# Changing a nanobody against a DUF1876 protein

The target is a DUF1876 domain-containing protein from Catellatospora.

Target sequence: MANRTRWIIELDIEEDSEERSTYAVARLRRDGAVLEATGTAHRHPRDLDLARVGDDLAAARALVELASALQTDAGQVLEKFGANPPPQP

Starting nanobody, numbered sequentially along the chain: QVQLQESGGGLVQPGGSLRLSCAASGRIPSSRFMSWFRQAPGKEREFVATASVSRNIKFYADSVQGRFTVSRDNAKNTVYLQMNSLKPEDTAVYYCAISRGLSGEDTVTYWGQGTQVTVSS

The predicted pose of the binder on its target:
């Protein structure tokens, strides 16, 4: 029988036009806990003032951080088994 | 070797706030986490919150998410736990830790001595 796991990642994006900055927080709820990662984007005064670009960059950077946290967690499991992960069937 | 010293515990009324601090002596590798655990009387120690030493990663137990905020001051080699909207259920000894992973006690390499937090009317 197959196991199925579904995760939902929520992104909250906040724009601060005075600082020309966009902040994104990515949240993943897993196993009774919340993994939270952030990303920022800063618009140079010479750049186009397109909110969508800042949103995309900040969100992407938050997601990269979230992925890094998951890799760290997986790496801790692998380190517990030494350098040899359990054999695949 | 790393030594950890917690401070900021005390007695507070329900709905109140406290800020815990944990200063580390010695160098902490950038791949590590600084974490908070807590233990209430008669219960097993449980994970509370974690911050990456070097990256923008935080991890919170569901029971504290939205009420507690973990943060770091790299210049002081210190992690903080801001505890808002405190409940009697938050009463515990709070431990600072250095860990290799996000939340497992089995990944902890150094423990602090603990600081008591009591939430009572």
């Amino acid at each position: 029988m197959a196991n199925r796991t579904r995760w939902i990642i929520e992104l909250d994006i906040e724009e601060d036009s005075e600082e020309r900055s966009t902040y994104a927080v990515a949240r993943l709820r897993r196993d009774g806990a919340v993994l939270e990662a952030t990303g920022t984007a800063h618009r140079h005064p010479r750049d186009l003032d397109l909110a969508r670009v800042g949103d995309d960059l900040a969100a992407a950077r938050a997601l990269v951080e979230l992925a890094s946290a998951l890799q760290t967690d997986a790496g801790q499991v692998l380190e517990k088994f030494g350098a040899n992960p359990p054999p695949q069937p | 070797q790393v030594q950890l010293q917690e401070s900021g515990g005390g007695l507070v009324q329900p709905g109140g706030s406290l800020r815990l601090s944990c200063a580390a002596s010695g160098r902490i590798p950038s791949s590590r986490f600084m974490s908070w655990f807590r233990q209430a009387p008669g219960k097993e120690r449980e994970f509370v919150a974690t911050a990456s030493v070097s990256r923008n990663i935080k991890f919170y137990a569901d029971s504290v998410q939205g009420r507690f905020t973990v943060s770091r001051d790299n210049a002081k080699n210190t992690v903080y736990l801001q505890m808002n909207s405190l409940k009697p259920e938050d009463t515990a000894v709070y431990y600072c830790a250095i860990s290799r992973g996000l939340s497992g006690e089995d990944t902890v390499t150094y423990w602090g001595q603990g600081t008591q937090v009591t939430v009572s009317s």

Nothing here comes from an assay: every structure and every effect on binding is a model's prediction.

## p.Asn56His

What do you think: does p.Asn56His push affinity up or down?

Prediction: up. This CDR2 position keeps its backbone hydrogen bond to target Thr38 and its packing against Thr38 and Glu65. Histidine adds a hydrogen bond to Glu65 involving the backbone, which may tie the loop more firmly to the target's helix. The change is carried forward.

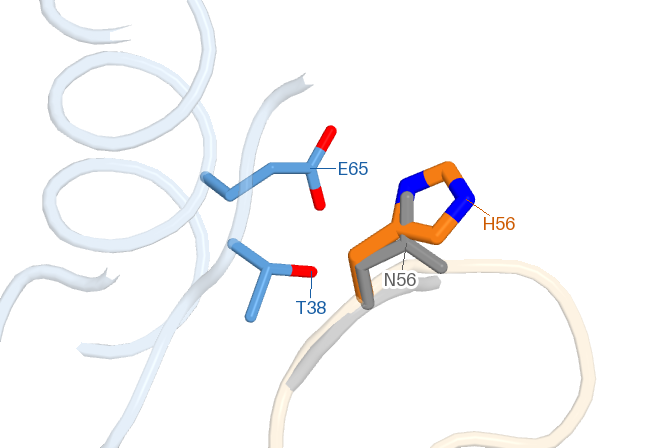
p.Asn56His beside target Thr38 and Glu65, with the old side chain gray, the new one orange and target residues blue. In every panel, a dashed line is a polar contact in that particular model; a bond that most other predictions lack is treated as absent in the text.

## p.Ile57Phe + p.Phe59Ala

How does p.Ile57Phe + p.Phe59Ala, both in CDR2, affect complex formation?

Prediction: complex formation is favoured. Ile57 lies against target Glu65 and Ala69, whereas Phe57 reaches Leu35, Leu66 and Ala69, a hydrophobic patch between strand and helix. Ala59 gives up target Ala33 and Val34 but keeps Leu35, which binder Leu102 now touches too. Leu102 also gains a backbone hydrogen bond to target Asp73.

The new ring plausibly fills the patch while alanine makes room, though their contributions cannot be separated here. Both changes stay.

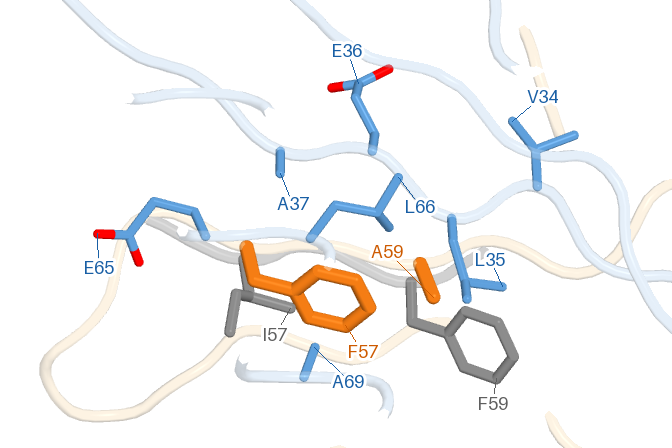
p.Ile57Phe + p.Phe59Ala near target Leu35, Leu66 and Ala69.

## p.Phe57Tyr + p.Asp106Trp

Suppose we introduce p.Phe57Tyr + p.Asp106Trp. What happens to binding?

Prediction: binding decreases. Tyr57 leaves target Leu35 and Leu66, lying instead against Ala37, Glu65, Ser68 and Ala69 and hydrogen-bonding to Thr72. In CDR3, Trp106 extends aspartate's contact with target Lys80 to Gln76 and Val77. The new contacts apparently fail to repay the lost hydrophobic packing, and the pair is dropped.

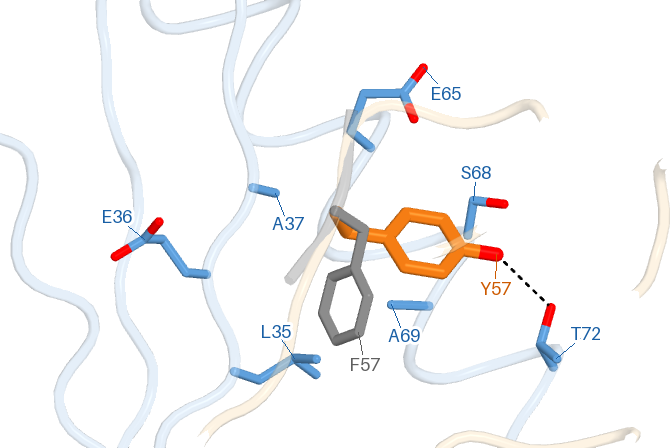
p.Phe57Tyr among target Leu35, Ala37, Ala69 and Thr72.

## p.Thr107Val

Does p.Thr107Val hurt binding?

Prediction: no, binding is essentially unchanged. Thr107 in CDR3 rests against target Gln76, while valine, similar in shape but lacking the hydroxyl, only grazes it. That contact seems to matter little. Threonine stays.

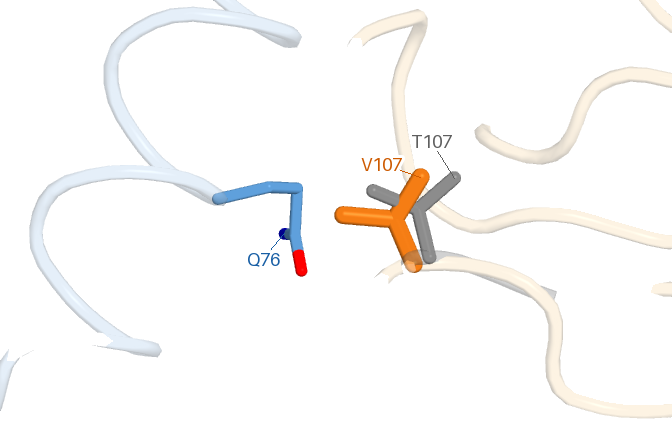
p.Thr107Val beside target Gln76.

## p.Ser31Ala + p.Arg55Lys

Is p.Ser31Ala + p.Arg55Lys a stronger or weaker binder than the best design so far?

Prediction: a weaker one. In CDR2, Arg55 forms a salt bridge with target Glu65 and a hydrogen bond with Ser68. Lysine keeps the charge but holds neither, and binder His56 loses its bond to Glu65. Ala31 in CDR1 gives up only a glancing contact with target Thr72, so position 55 is the likelier cause. Neither change is kept.

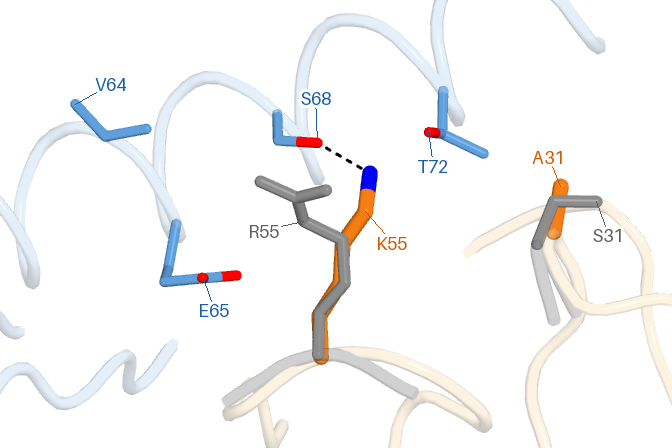
p.Ser31Ala + p.Arg55Lys near target Glu65, Ser68 and Thr72.

## p.Asp106Asn

Does binding survive p.Asp106Asn intact?

Prediction: yes, intact. Asp106 touches target Lys80, and neutral asparagine has no lasting contact with the target. The charge pairing appears dispensable, perhaps because water competes for it. With nothing gained, aspartate remains.

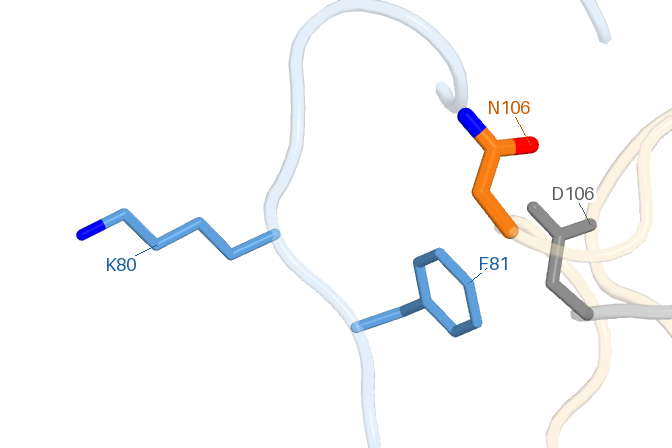
p.Asp106Asn near target Lys80 and Phe81.

## p.Phe57Tyr

Which way would you expect p.Phe57Tyr alone to move affinity?

Prediction: down, sharply. The ring again abandons target Leu35 and Leu66 and hydrogen-bonds to Thr72, while binder Leu102 loses its bond to Asp73. The hydroxyl probably cannot be accommodated in the hydrophobic patch and redirects the whole ring. This change is therefore enough to explain the earlier setback alongside Trp106. Phe57 stays.

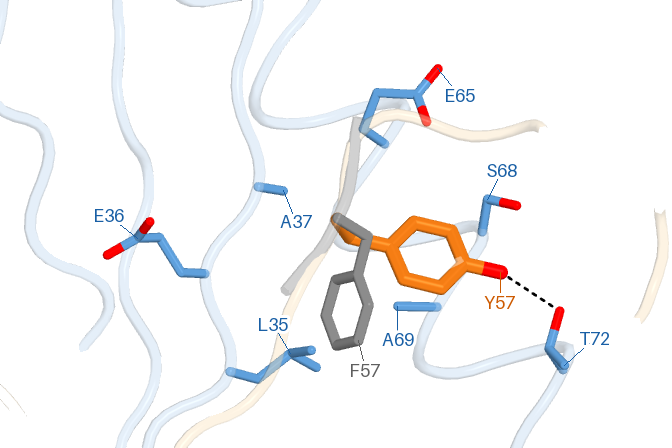
p.Phe57Tyr with target Leu35, Glu65, Ser68, Ala69 and Thr72.

## p.Ala59Pro + p.Leu102Lys

Predict the effect of p.Ala59Pro + p.Leu102Lys on complex formation.

Prediction: it is strongly disfavoured. Ala59 and CDR3's Leu102 both touch target Leu35 in the best design so far, but the variant cannot be placed reliably on the target. Proline could distort the binder segment that pairs with the target's strand, and lysine could bring charge against a hydrophobic surface. Either might be responsible, and both are discarded.

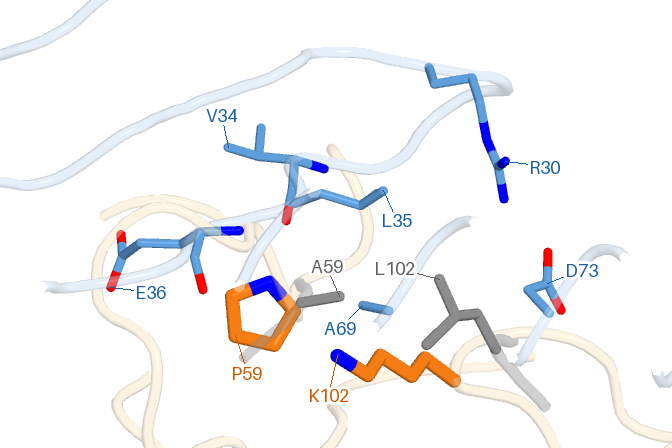
p.Ala59Pro + p.Leu102Lys laid onto the earlier design's pose, near target Leu35 and Asp73.

## p.Arg55Tyr + p.Gly101Leu

If we make p.Arg55Tyr + p.Gly101Leu, what becomes of binding?

Prediction: binding falls steeply. Tyr55 loses arginine's bonds to target Glu65 and Ser68 without finding a stable replacement, and His56 loses its Glu65 bond. In CDR3, Gly101 only skims target Asp73 and Gln76, whereas leucine presses against both and Val77. That bulk may shift the binder along the helix, though this variant cannot apportion the loss. It is set aside.

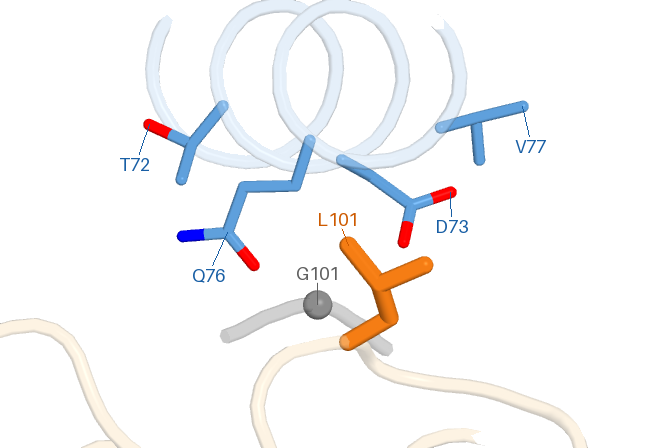
p.Gly101Leu against target Asp73, Gln76 and Val77.

## p.Arg55Tyr + p.Thr107Ser

Is p.Arg55Tyr + p.Thr107Ser harmful to binding?

Prediction: no, it helps. With Gly101 in place, Tyr55 trades the Glu65 salt bridge for packing on target Ser68 and Ala69 and a hydrogen bond to Thr72. Phe33 in the binder's CDR1 also gains contact with Ala69, while Ser107 loosens the contact with target Gln76.

Tyrosine's fit on the helix is the likelier source of the gain, although it is not isolated, and this casts suspicion on Leu101 in the previous variant. Both changes are carried forward.

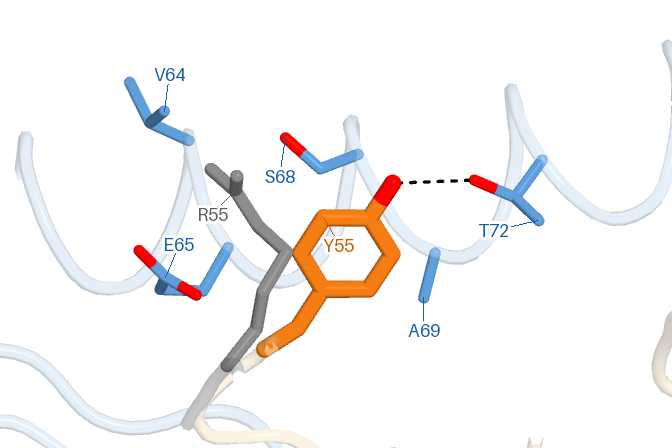
p.Arg55Tyr against target Ser68, Ala69 and Thr72.

## p.Tyr55Leu

Which describes p.Tyr55Leu: stronger than the best design so far, or weaker?

Prediction: neither; it binds equivalently. Leucine still covers target Ser68 and Ala69, although the Thr72 hydrogen bond and binder Phe33's contact with Ala69 disappear. Covering this stretch of helix seems to matter more than the hydroxyl. Tyr55 is retained.

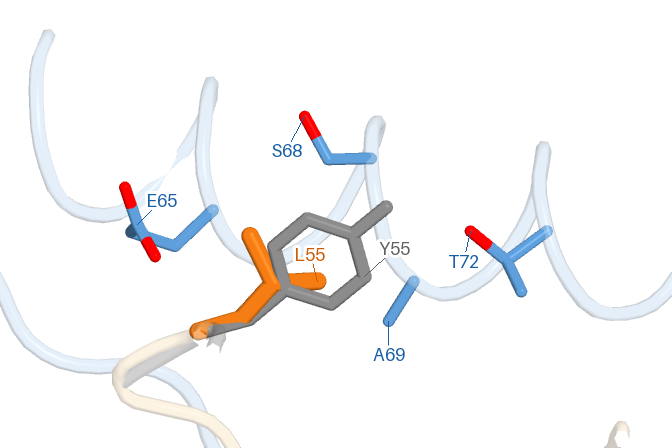
p.Tyr55Leu beside target Ser68, Ala69 and Thr72.

## p.Lys58Pro + p.Ser103Gly

Does binding come through p.Lys58Pro + p.Ser103Gly intact?

Prediction: no, it weakens greatly, and no dependable pose emerges. Lys58 in CDR2 pairs backbone to backbone with target Glu36, and proline lacks the amide hydrogen such pairing uses. Ser103 in CDR3 only brushes target Asp73. Broken strand pairing is the likelier explanation, though glycine could also loosen its loop. Neither change stays.

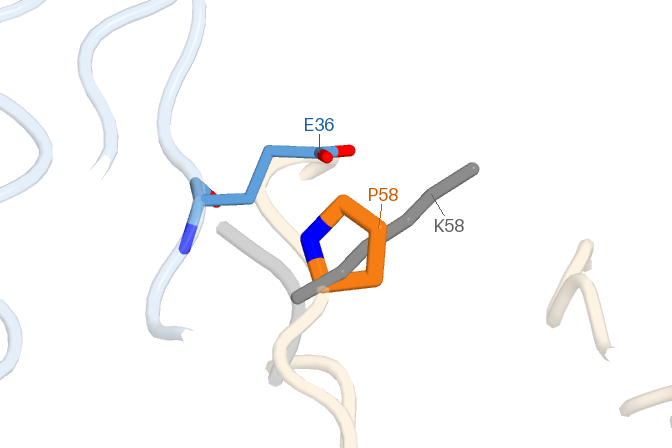
p.Lys58Pro laid onto the earlier design's pose, opposite target Glu36.

## p.Ser31Asn + p.Arg100Leu

What is your view of p.Ser31Asn + p.Arg100Leu: affinity up or down?

Prediction: down. Asn31 grazes target Gln76 as well as Thr72, and Leu100 in CDR3 packs against Gln76 just as arginine does. Binder Phe33 loses Ala69, but that also happens harmlessly with Leu55, so the contacts do not explain the decline. The pair is dropped.

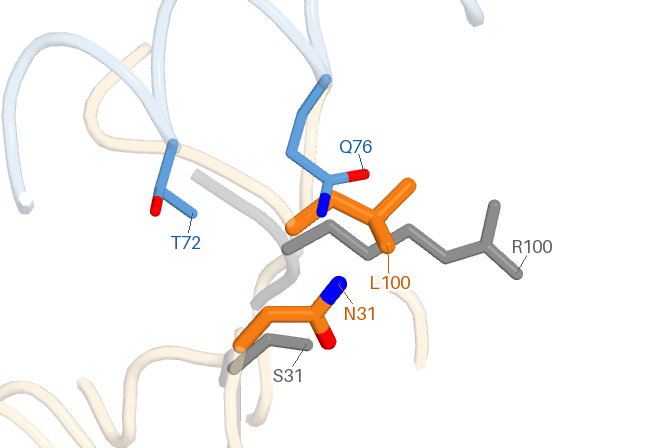
p.Ser31Asn + p.Arg100Leu near target Thr72 and Gln76.

## p.Tyr55Leu + p.Ser103His

What does p.Tyr55Leu + p.Ser103His do to complex formation?

Prediction: it is about unaffected. Leu55 again covers target Ser68 and Ala69 without bonding to Thr72. His103 exchanges serine's faint contact with target Asp73 for equally faint ones with Arg30, Asp31 and Ala33, suggesting a peripheral position. The best design so far stands.

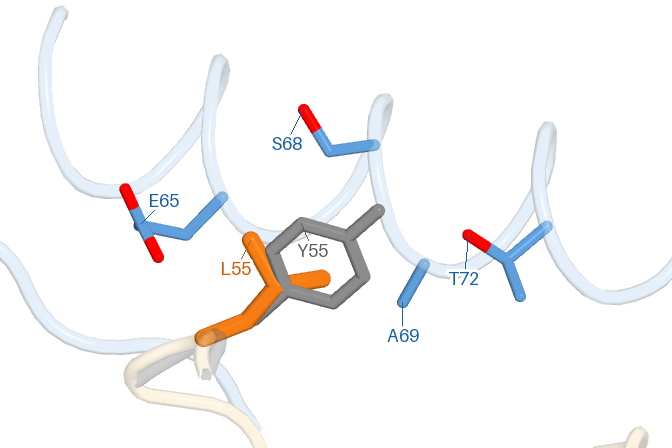
p.Tyr55Leu with target Glu65, Ser68, Ala69 and Thr72.

## p.Arg100Gln + p.Asp106Gln

Say we introduce p.Arg100Gln + p.Asp106Gln. How does binding respond?

Prediction: binding decreases. Gln100 still lies against target Gln76, while Gln106 replaces aspartate's salt bridge to target Lys80 with a backbone hydrogen bond. Since Asn106 is tolerated and both variants lacking Arg100 fare worse, the arginine may matter, perhaps through attraction to the acidic helix. Neither change is adopted.

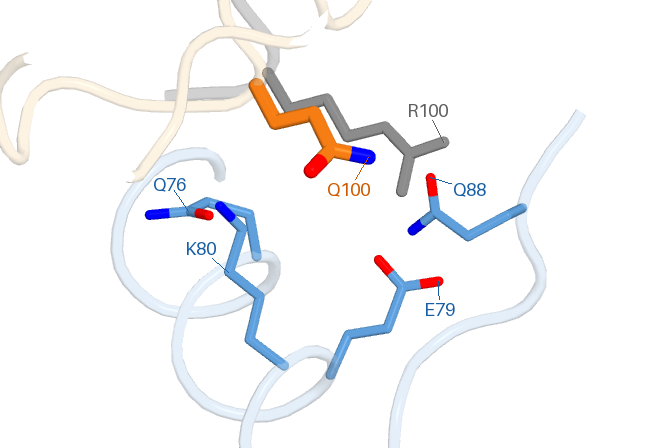
p.Arg100Gln near target Gln76, Glu79 and Lys80.

## p.Phe57Ile + p.Gly101Tyr

Does p.Phe57Ile + p.Gly101Tyr damage binding?

Prediction: yes, severely. Ile57 touches target Ala37, Glu65 and Ala69 but misses Leu35 and Leu66. Tyr101 lies against target Gln76, while binder Phe33 loses Ala69 and Thr72, and Tyr55 loses Ser68. An underfilled patch and crowding at position 101 could both contribute. Both changes are rejected.

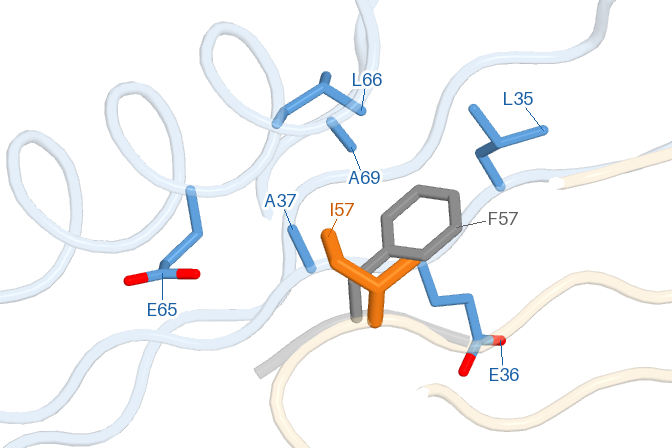
p.Phe57Ile among target Leu35, Ala37, Leu66 and Ala69.

## What this target wants from a binder

The best design overall carries p.Arg55Tyr + p.Asn56His + p.Ile57Phe + p.Phe59Ala + p.Thr107Ser. It is predicted to bind far better than the starting nanobody, with a confidently modelled interface.

Final sequence: QVQLQESGGGLVQPGGSLRLSCAASGRIPSSRFMSWFRQAPGKEREFVATASVSYHFKAYADSVQGRFTVSRDNAKNTVYLQMNSLKPEDTAVYYCAISRGLSGEDSVTYWGQGTQVTVSS

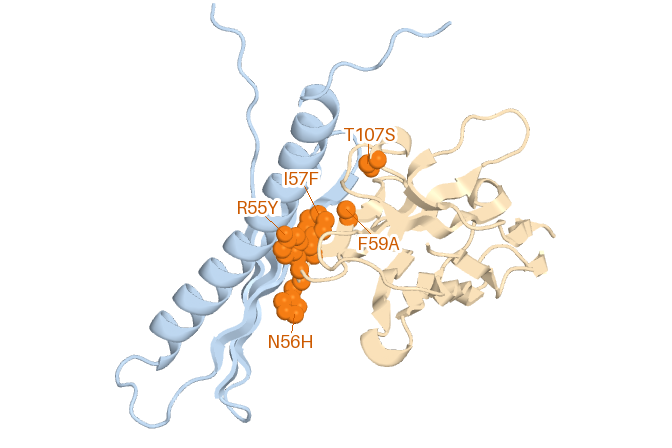
The final complex, with the target pale blue, the binder pale orange and side chains that differ from the start as orange spheres.

The predictions favour a binder that pairs with the target's strand and packs against the adjoining helix. Binder His56, Lys58, Tyr60 and Asp62 make backbone bonds to target Thr38, Glu36, Val34 and Gly32, respectively, and Asp62 adds a salt bridge to Arg29.

Among side chains, they favour phenylalanine at binder position 57, against target Leu35, Leu66 and Ala69, accompanied by a small residue at 59. Histidine suits 56, and either tyrosine or leucine at 55 covers target Ser68 and Ala69. In CDR3, Gly101, Leu102 and probably Arg100 are best kept, while 103, 106 and 107 show some tolerance.

The clearest thing to avoid is tyrosine at 57. Proline in the paired segment, bulk at 101, and lysine at 55 or 102 also accompany weaker predicted binding, though each appears only alongside another change.